Q: How does a binder cover a leucine-rich patch of helix while accommodating the charged residues around it? That is the problem posed by this bacterial STAS domain-containing protein.

Target: MSIAISQLGDTVILGVGEQLVVSNRHELKQAFLDALEQGKRKFRIDFQNTTGLDSSGLGVLVSLSKRLREQGGELRLVHLNEDLRTLFSLTKLDTLFQIDEGDGGGAARPAPRAPRSPVRGSDQAEPLA

Starting binder: SKERERLKRELGEEIKRDIRRYARKNPGSPLYPLAEKILEDLLPKNLEEIFDHYMKKKRKAKQ

Modelled complex:
């Protein structure tokens, strides 16, 4: 499990894989701390392919948000799927984060038609999507 | 103050009610177990911060 790191101008983009959970939350935190040490103060956490989130992963997000607020930085969560957006709304956690709805046009991307991840095992049906 | 503490408890109870309502409408949803764990783990640790931001939102809506 790895966190994808990229940059757009002075903004660091941290791509979360399929899950942000106890087993990989430290990778996110370390990538964030490394960027902070380099002087970065603007972050986006990209959930484009993310379907899973546990309380440990969410706790890291809250901690990062608090750290950035204390240092005058900014944290945005982008490309949350409908299930995760519902979770943040129901728990009022959407009050702690800037959650972008898209590129100003509000266009959320539909679920991608890309093939599903390979099944662990010997056989996989040929996806038509 | 007593009023602030009361409002915080009411927010926590509102969140719990909303999650239960969602679970009833969406049986088998994986979101309910996750949300419940978040309330058990994160809410006590972060309720003050959540409440403060929620009250800011409420003040803006009143204006």

A: The binder lays two helices across target Leu58, Leu87, Leu90, Leu93 and Leu96, near Arg69, Asp83 and Lys92. All structures and binding effects here are computed estimates, untested by experiment. Changes are always to the binder; three-letter names refer to the target unless marked otherwise.

Q: The first trial changes tyrosine 22 to isoleucine, lysine 37 to alanine, isoleucine 50 to leucine and tyrosine 54 to aspartate. Binder Tyr22 rests on Thr86 and Leu90, and binder Ile50 on Leu93 and Leu96; the others only graze the target. How does the variant compare with the start?

A: Its predicted affinity falls short. No reliable pose emerges, so contacts cannot explain why.

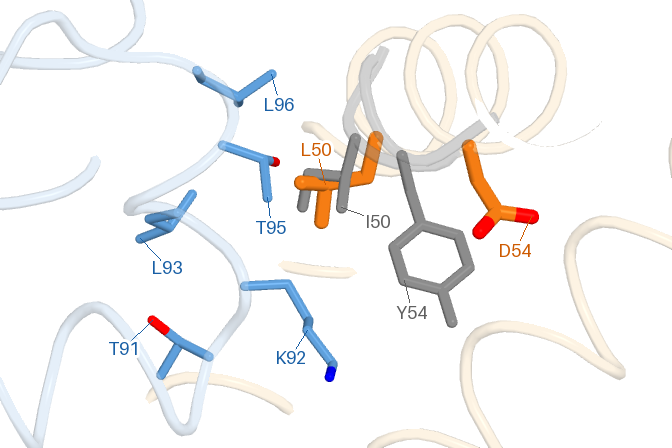
Isoleucine 50 to leucine and tyrosine 54 to aspartate near Lys92, Leu93 and Leu96, with old side chains gray, new ones orange and target residues blue. In every panel, a dashed line is a polar contact in that particular model; some don't hold up in repeat predictions, and the text doesn't count them.

Q: Tyrosine 54 to leucine, where the ring brushes Lys92 and Thr95: keep or toss?

A: Either; predicted binding is about the same, so tyrosine stays. Leucine sits more snugly against both residues, without evident benefit.

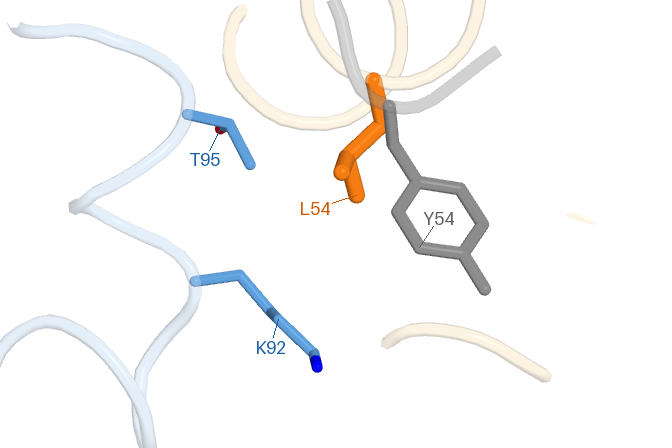
Tyrosine 54 to leucine beside Lys92 and Thr95.

Q: Binder Leu34 contacts Leu53, Asp54 and Leu87. Tell me what leucine 34 to tyrosine does to affinity.

A: It leaves predicted affinity essentially unchanged. Tyrosine keeps Leu53 and Asp54 but loses Leu87, which binder Leu31 picks up, perhaps compensating. The start remains the reference.

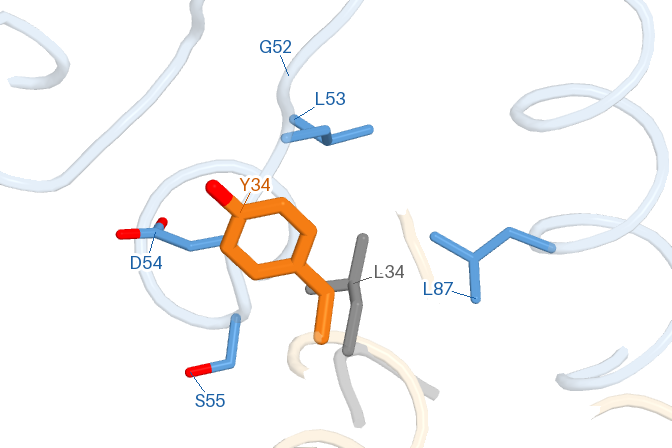
Leucine 34 to tyrosine near Leu53, Asp54 and Leu87.

Q: Evaluate proline 30 to methionine. The proline begins the second helix and has no lasting target contact.

A: Predicted affinity increases greatly, making this the best design so far. Methionine reaches Thr51, Asp83 and Leu84, and its backbone hydrogen-bonds to Asp83. The flexible nonpolar chain probably fills unused space, and replacing proline also frees a backbone NH.

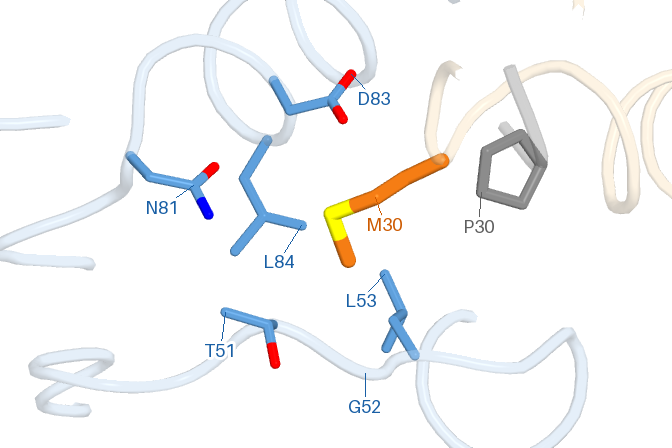
Proline 30 to methionine among Thr51, Asp83 and Leu84.

Q: Does serine 29 to aspartate, at a loop position skimming Asp83, reduce the hold?

A: Yes, the modeled hold is reduced. The pose shifts, the aspartate only grazes Ala114, and binder Met30 loses Thr51 and Asp83, including the hydrogen bond. Repulsion from Asp83 is a plausible cause.

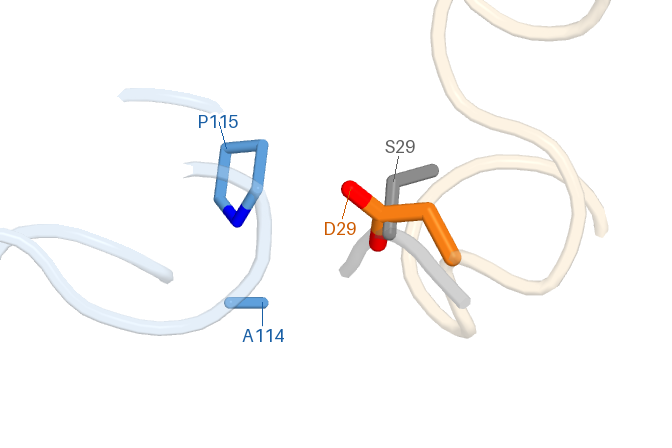
Serine 29 to aspartate with Ala114 and Pro115.

Q: Next come methionine 30 to tyrosine, leucine 34 to phenylalanine, isoleucine 38 to leucine and asparagine 46 to serine. In order, the old residues meet Thr51, Asp83 and Leu84; Leu53 through Ser55; Leu58 and Thr91; and, faintly, Val62. Would this raise or lower binding?

A: Lower it, the prediction says. Tyrosine trades the methionine's contacts for Leu53, phenylalanine keeps only Asp54, and leucine sits loosely. Poorer packing may be responsible, though no single change is isolated.

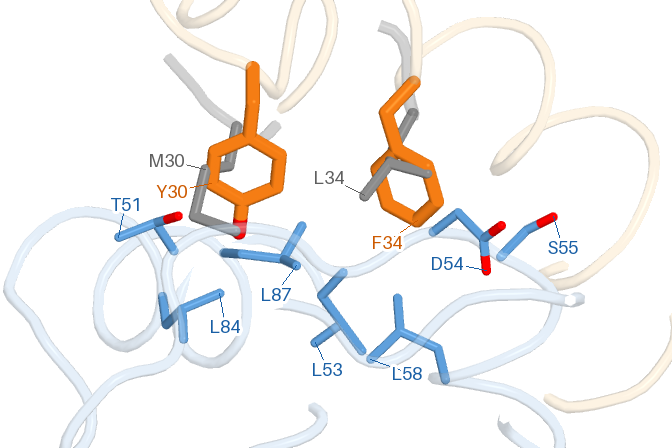
Methionine 30 to tyrosine and leucine 34 to phenylalanine near Leu53, Asp54 and Leu84.

Q: Take leucine 11 to glycine, leucine 34 to valine, lysine 37 to arginine and glutamate 49 to arginine. The first has no steady partner, the middle two share Ser55, and the glutamate lies against Lys66 and Leu96. How does this compare with the best design so far?

A: It falls far short in predicted affinity, with no trustworthy pose. Glycine might destabilize the first helix, and arginine might repel Lys66, but both ideas are conjecture.

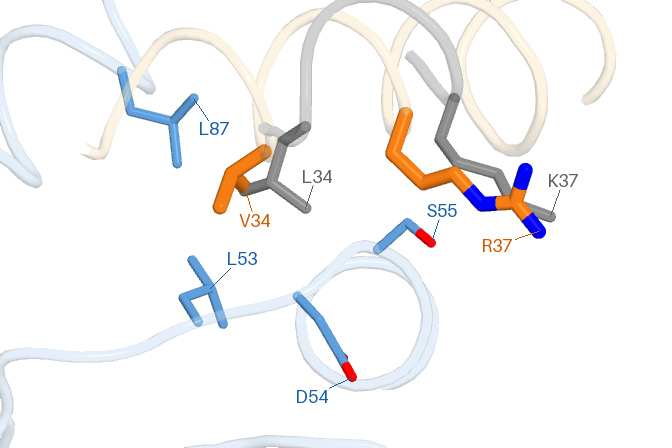
Leucine 34 to valine and lysine 37 to arginine near Asp54 and Ser55.

Q: Binder Leu42 touches Leu58, while binder His53 lies against and hydrogen-bonds to Arg69 and Thr95. Leucine 42 to phenylalanine with histidine 53 to tyrosine: keep or toss?

A: Keep; predicted binding improves, and both carry forward. Phenylalanine spans Ser55, Leu58, Gly59, Val62 and Leu93. Tyrosine retains the Arg69 bond and adds Leu96, while binder Glu14 gains a salt bridge to Lys92. The phenylalanine ring plausibly fills room beside tiny Gly59, but credit belongs to the pair.

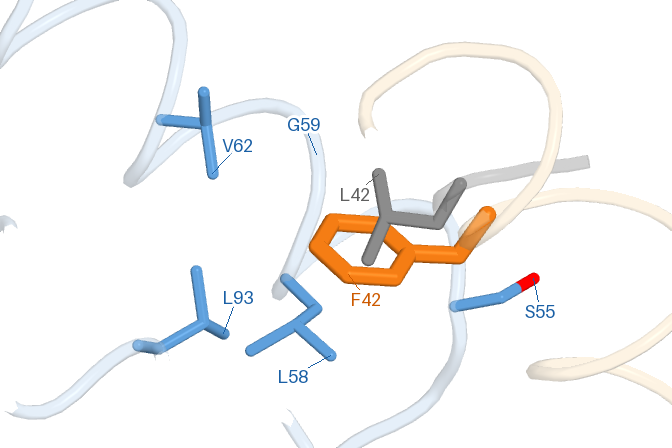
Leucine 42 to phenylalanine among Leu58, Gly59, Val62 and Leu93.

Q: Tell me what isoleucine 19 to tyrosine, leucine 31 to proline, proline 33 to arginine and tyrosine 53 to histidine do together. The old residues touch, respectively, Leu90; Leu87; nothing consistently; and Arg69, Thr95 and Leu96.

A: They raise predicted affinity, and all four enter the best design so far. Binder Tyr19 covers Leu87, Leu90 and Thr91, and the new proline meets both leucines. Arginine finds no steady partner, and histidine keeps the Arg69 bond. Broader coverage of the leucines may explain the gain.

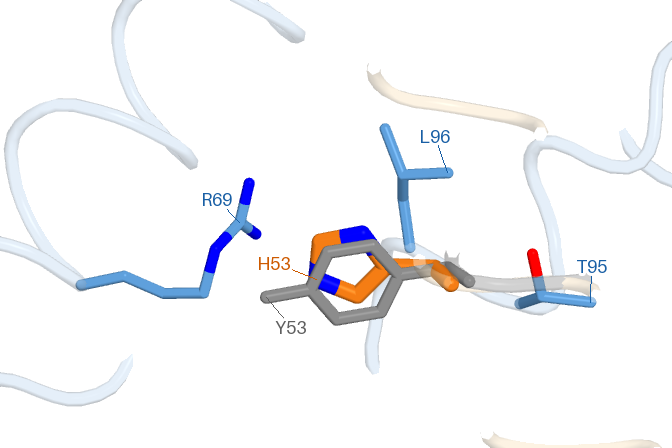
Tyrosine 53 to histidine beside Arg69, Thr95 and Leu96.

Q: Evaluate aspartate 18 to asparagine, tyrosine 19 to glutamine, leucine 34 to glutamate and phenylalanine 42 to isoleucine. The aspartate brushes Leu90, the leucine meets Asp54, and both rings cover the leucine patch.

A: Predicted affinity decreases sharply. Glutamine has no lasting contact, isoleucine keeps only Leu93, and glutamate sits against like-charged Asp54. Lost nonpolar packing and repulsion could both contribute.

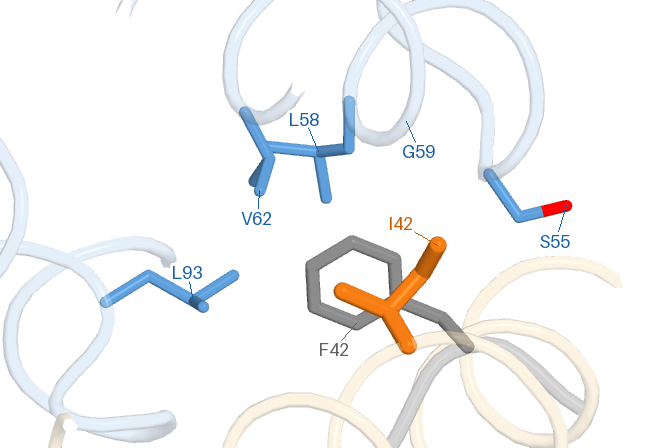
Phenylalanine 42 to isoleucine near Leu58, Val62 and Leu93.

Q: Binder Glu49 forms a salt bridge with Arg69 and touches Leu96. Does glutamate 49 to aspartate weaken the hold?

A: No, the modeled hold is about the same, and glutamate stays. The shorter acid loses Leu96 but preserves the bridge, suggesting that this bit of packing is dispensable.

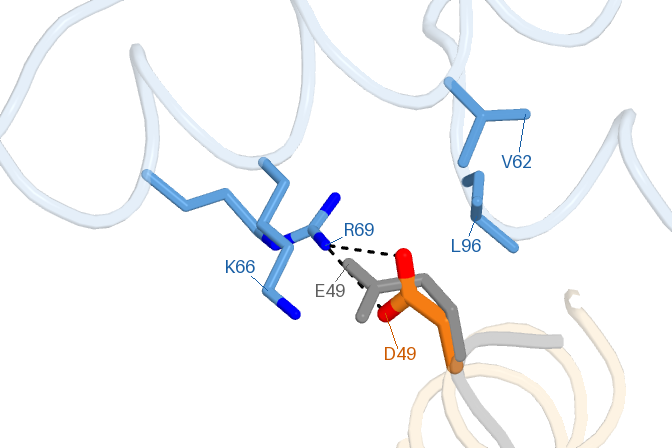
Glutamate 49 to aspartate near Arg69 and Leu96.

Q: Would proline 31 to leucine, at the contact with Leu87 and Leu90, raise or lower binding?

A: Neither, by prediction, so proline stays. Leucine contacts Asp83, Thr86 and Leu87. This reversal suggests that the proline is not essential to the earlier gain.

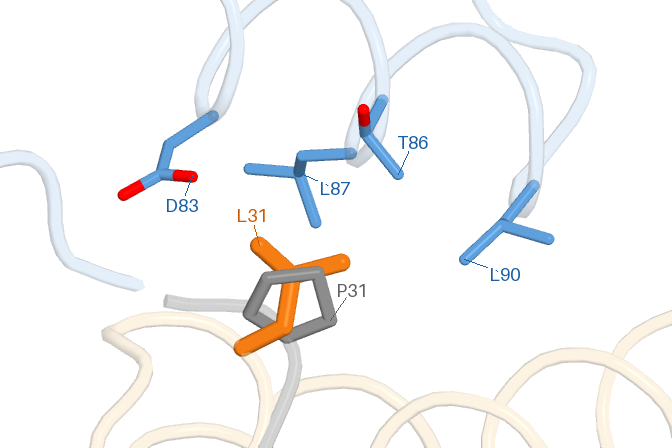
Proline 31 to leucine beside Asp83, Thr86, Leu87 and Leu90.

Q: Binder His53 hydrogen-bonds to Arg69 and rests on Leu96. How does histidine 53 to phenylalanine compare?

A: It closely matches the best design so far in predicted affinity, and histidine stays. Phenylalanine lies against both residues without the hydrogen bond, so a ring may be enough.

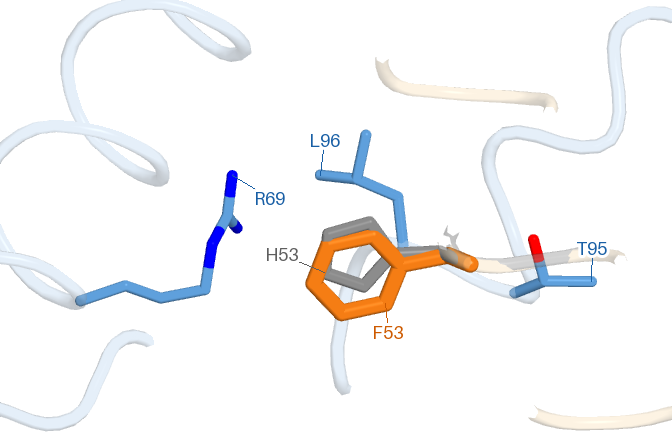
Histidine 53 to phenylalanine beside Arg69 and Leu96.

Q: Serine 29 to arginine comes with isoleucine 38 to alanine. The serine grazes Asp83, and the isoleucine lightly touches Ser55, Leu58 and Thr91. Keep or toss?

A: Toss; predicted binding worsens greatly, despite a new salt bridge from arginine to Asp83. Alanine contacts only Ser55, and binder Tyr19, Met30 and Pro31 each lose a contact. The isoleucine may support the surrounding packing, though the arginine could also be at fault.

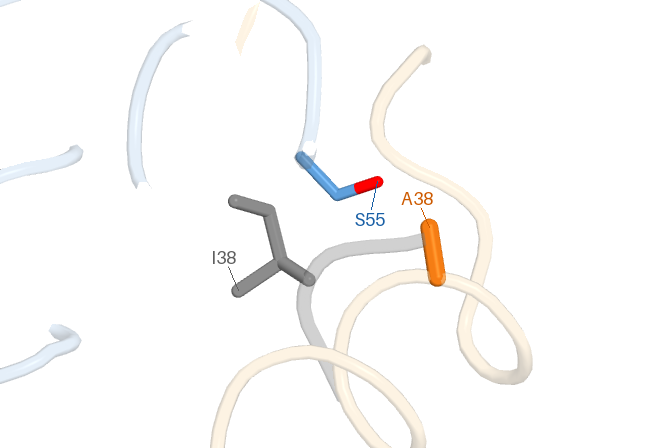
Isoleucine 38 to alanine beside Ser55.

Q: Tell me what isoleucine 15 to valine, methionine 30 to tyrosine, glutamate 49 to glycine and histidine 53 to tryptophan do. The isoleucine meets Thr91 and Lys92; the methionine Leu53, Asp83, Leu84 and Leu87; and the others Arg69 and Leu96.

A: They lower predicted affinity steeply. Valine loses Thr91, tyrosine loses Leu87, and glycine gives up the salt bridge and may loosen the helix. Both new rings hydrogen-bond to the target backbone, apparently without offsetting the losses.

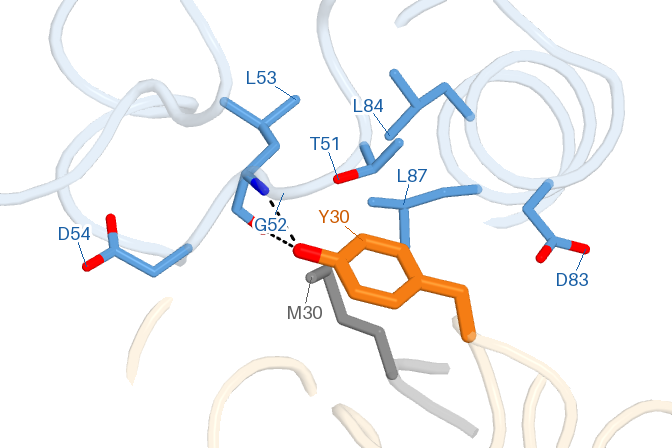
Methionine 30 to tyrosine among Leu53, Asp83, Leu84 and Leu87.

Q: Binder Tyr19 covers Leu87, Leu90 and Thr91, and binder Glu49 pairs with Arg69. Would tyrosine 19 to lysine with glutamate 49 to isoleucine raise or lower binding?

A: It is expected to lower it greatly. Lysine only skims Leu90, and binder Pro31 loses both leucines. Isoleucine touches Val62, Lys66, Arg69 and Leu96 but cannot form a salt bridge. Either the uncovered leucines or the lost charge pair could matter.

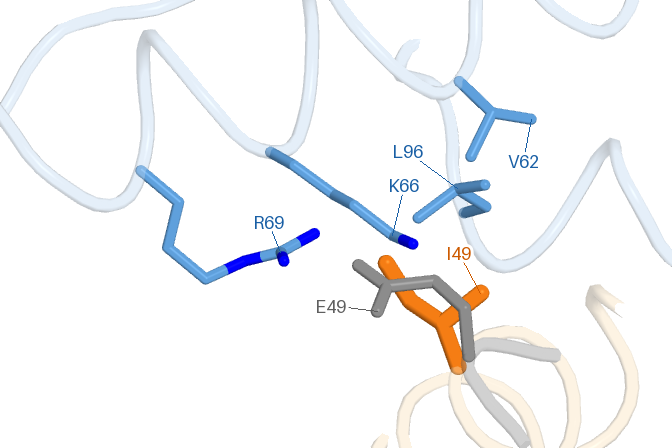
Glutamate 49 to isoleucine near Val62, Lys66, Arg69 and Leu96.

Q: Which design is best overall?

A: The one with binder Tyr19, Met30, Pro31, Arg33 and Phe42. It has a confidently modeled interface and far better predicted binding than the start.

Final binder: SKERERLKRELGEEIKRDYRRYARKNPGSMPYRLAEKILEDFLPKNLEEIFDHYMKKKRKAKQ

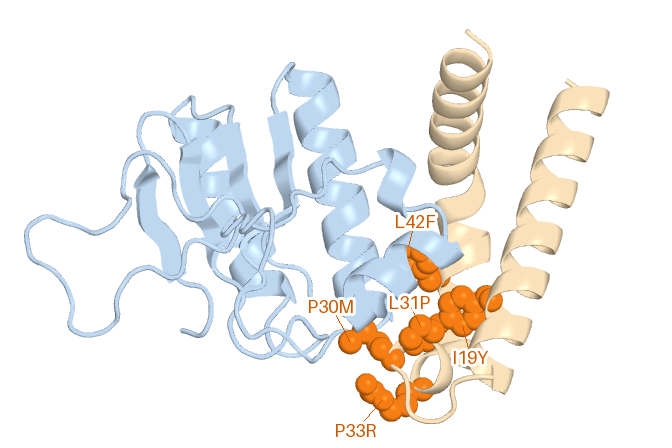
The final complex, with the target pale blue, the binder pale orange and side chains that differ from the start as orange spheres.

Q: What does this target want from a binder?

A: The predictions favor broad nonpolar coverage. The clearest case is the flexible binder Met30, against Leu53, Asp83, Leu84 and Leu87. Aromatic rings at binder positions 19 and 42 appear to suit the surfaces around Leu90 and Gly59, though that evidence comes from grouped changes. Binder Ile15, Tyr22 and Ile50 extend the packing.

At the edge, binder position 49 accepts either acid opposite Arg69, and 53 accepts histidine or phenylalanine. Binder position 31 tolerates proline or leucine, and 34 and 54 leucine or tyrosine.

The predictions disfavor aspartate at binder position 29, near Asp83. They also disfavor combinations that put glutamine or lysine at binder position 19, tyrosine at 30, alanine at 38 or a nonacidic residue at 49.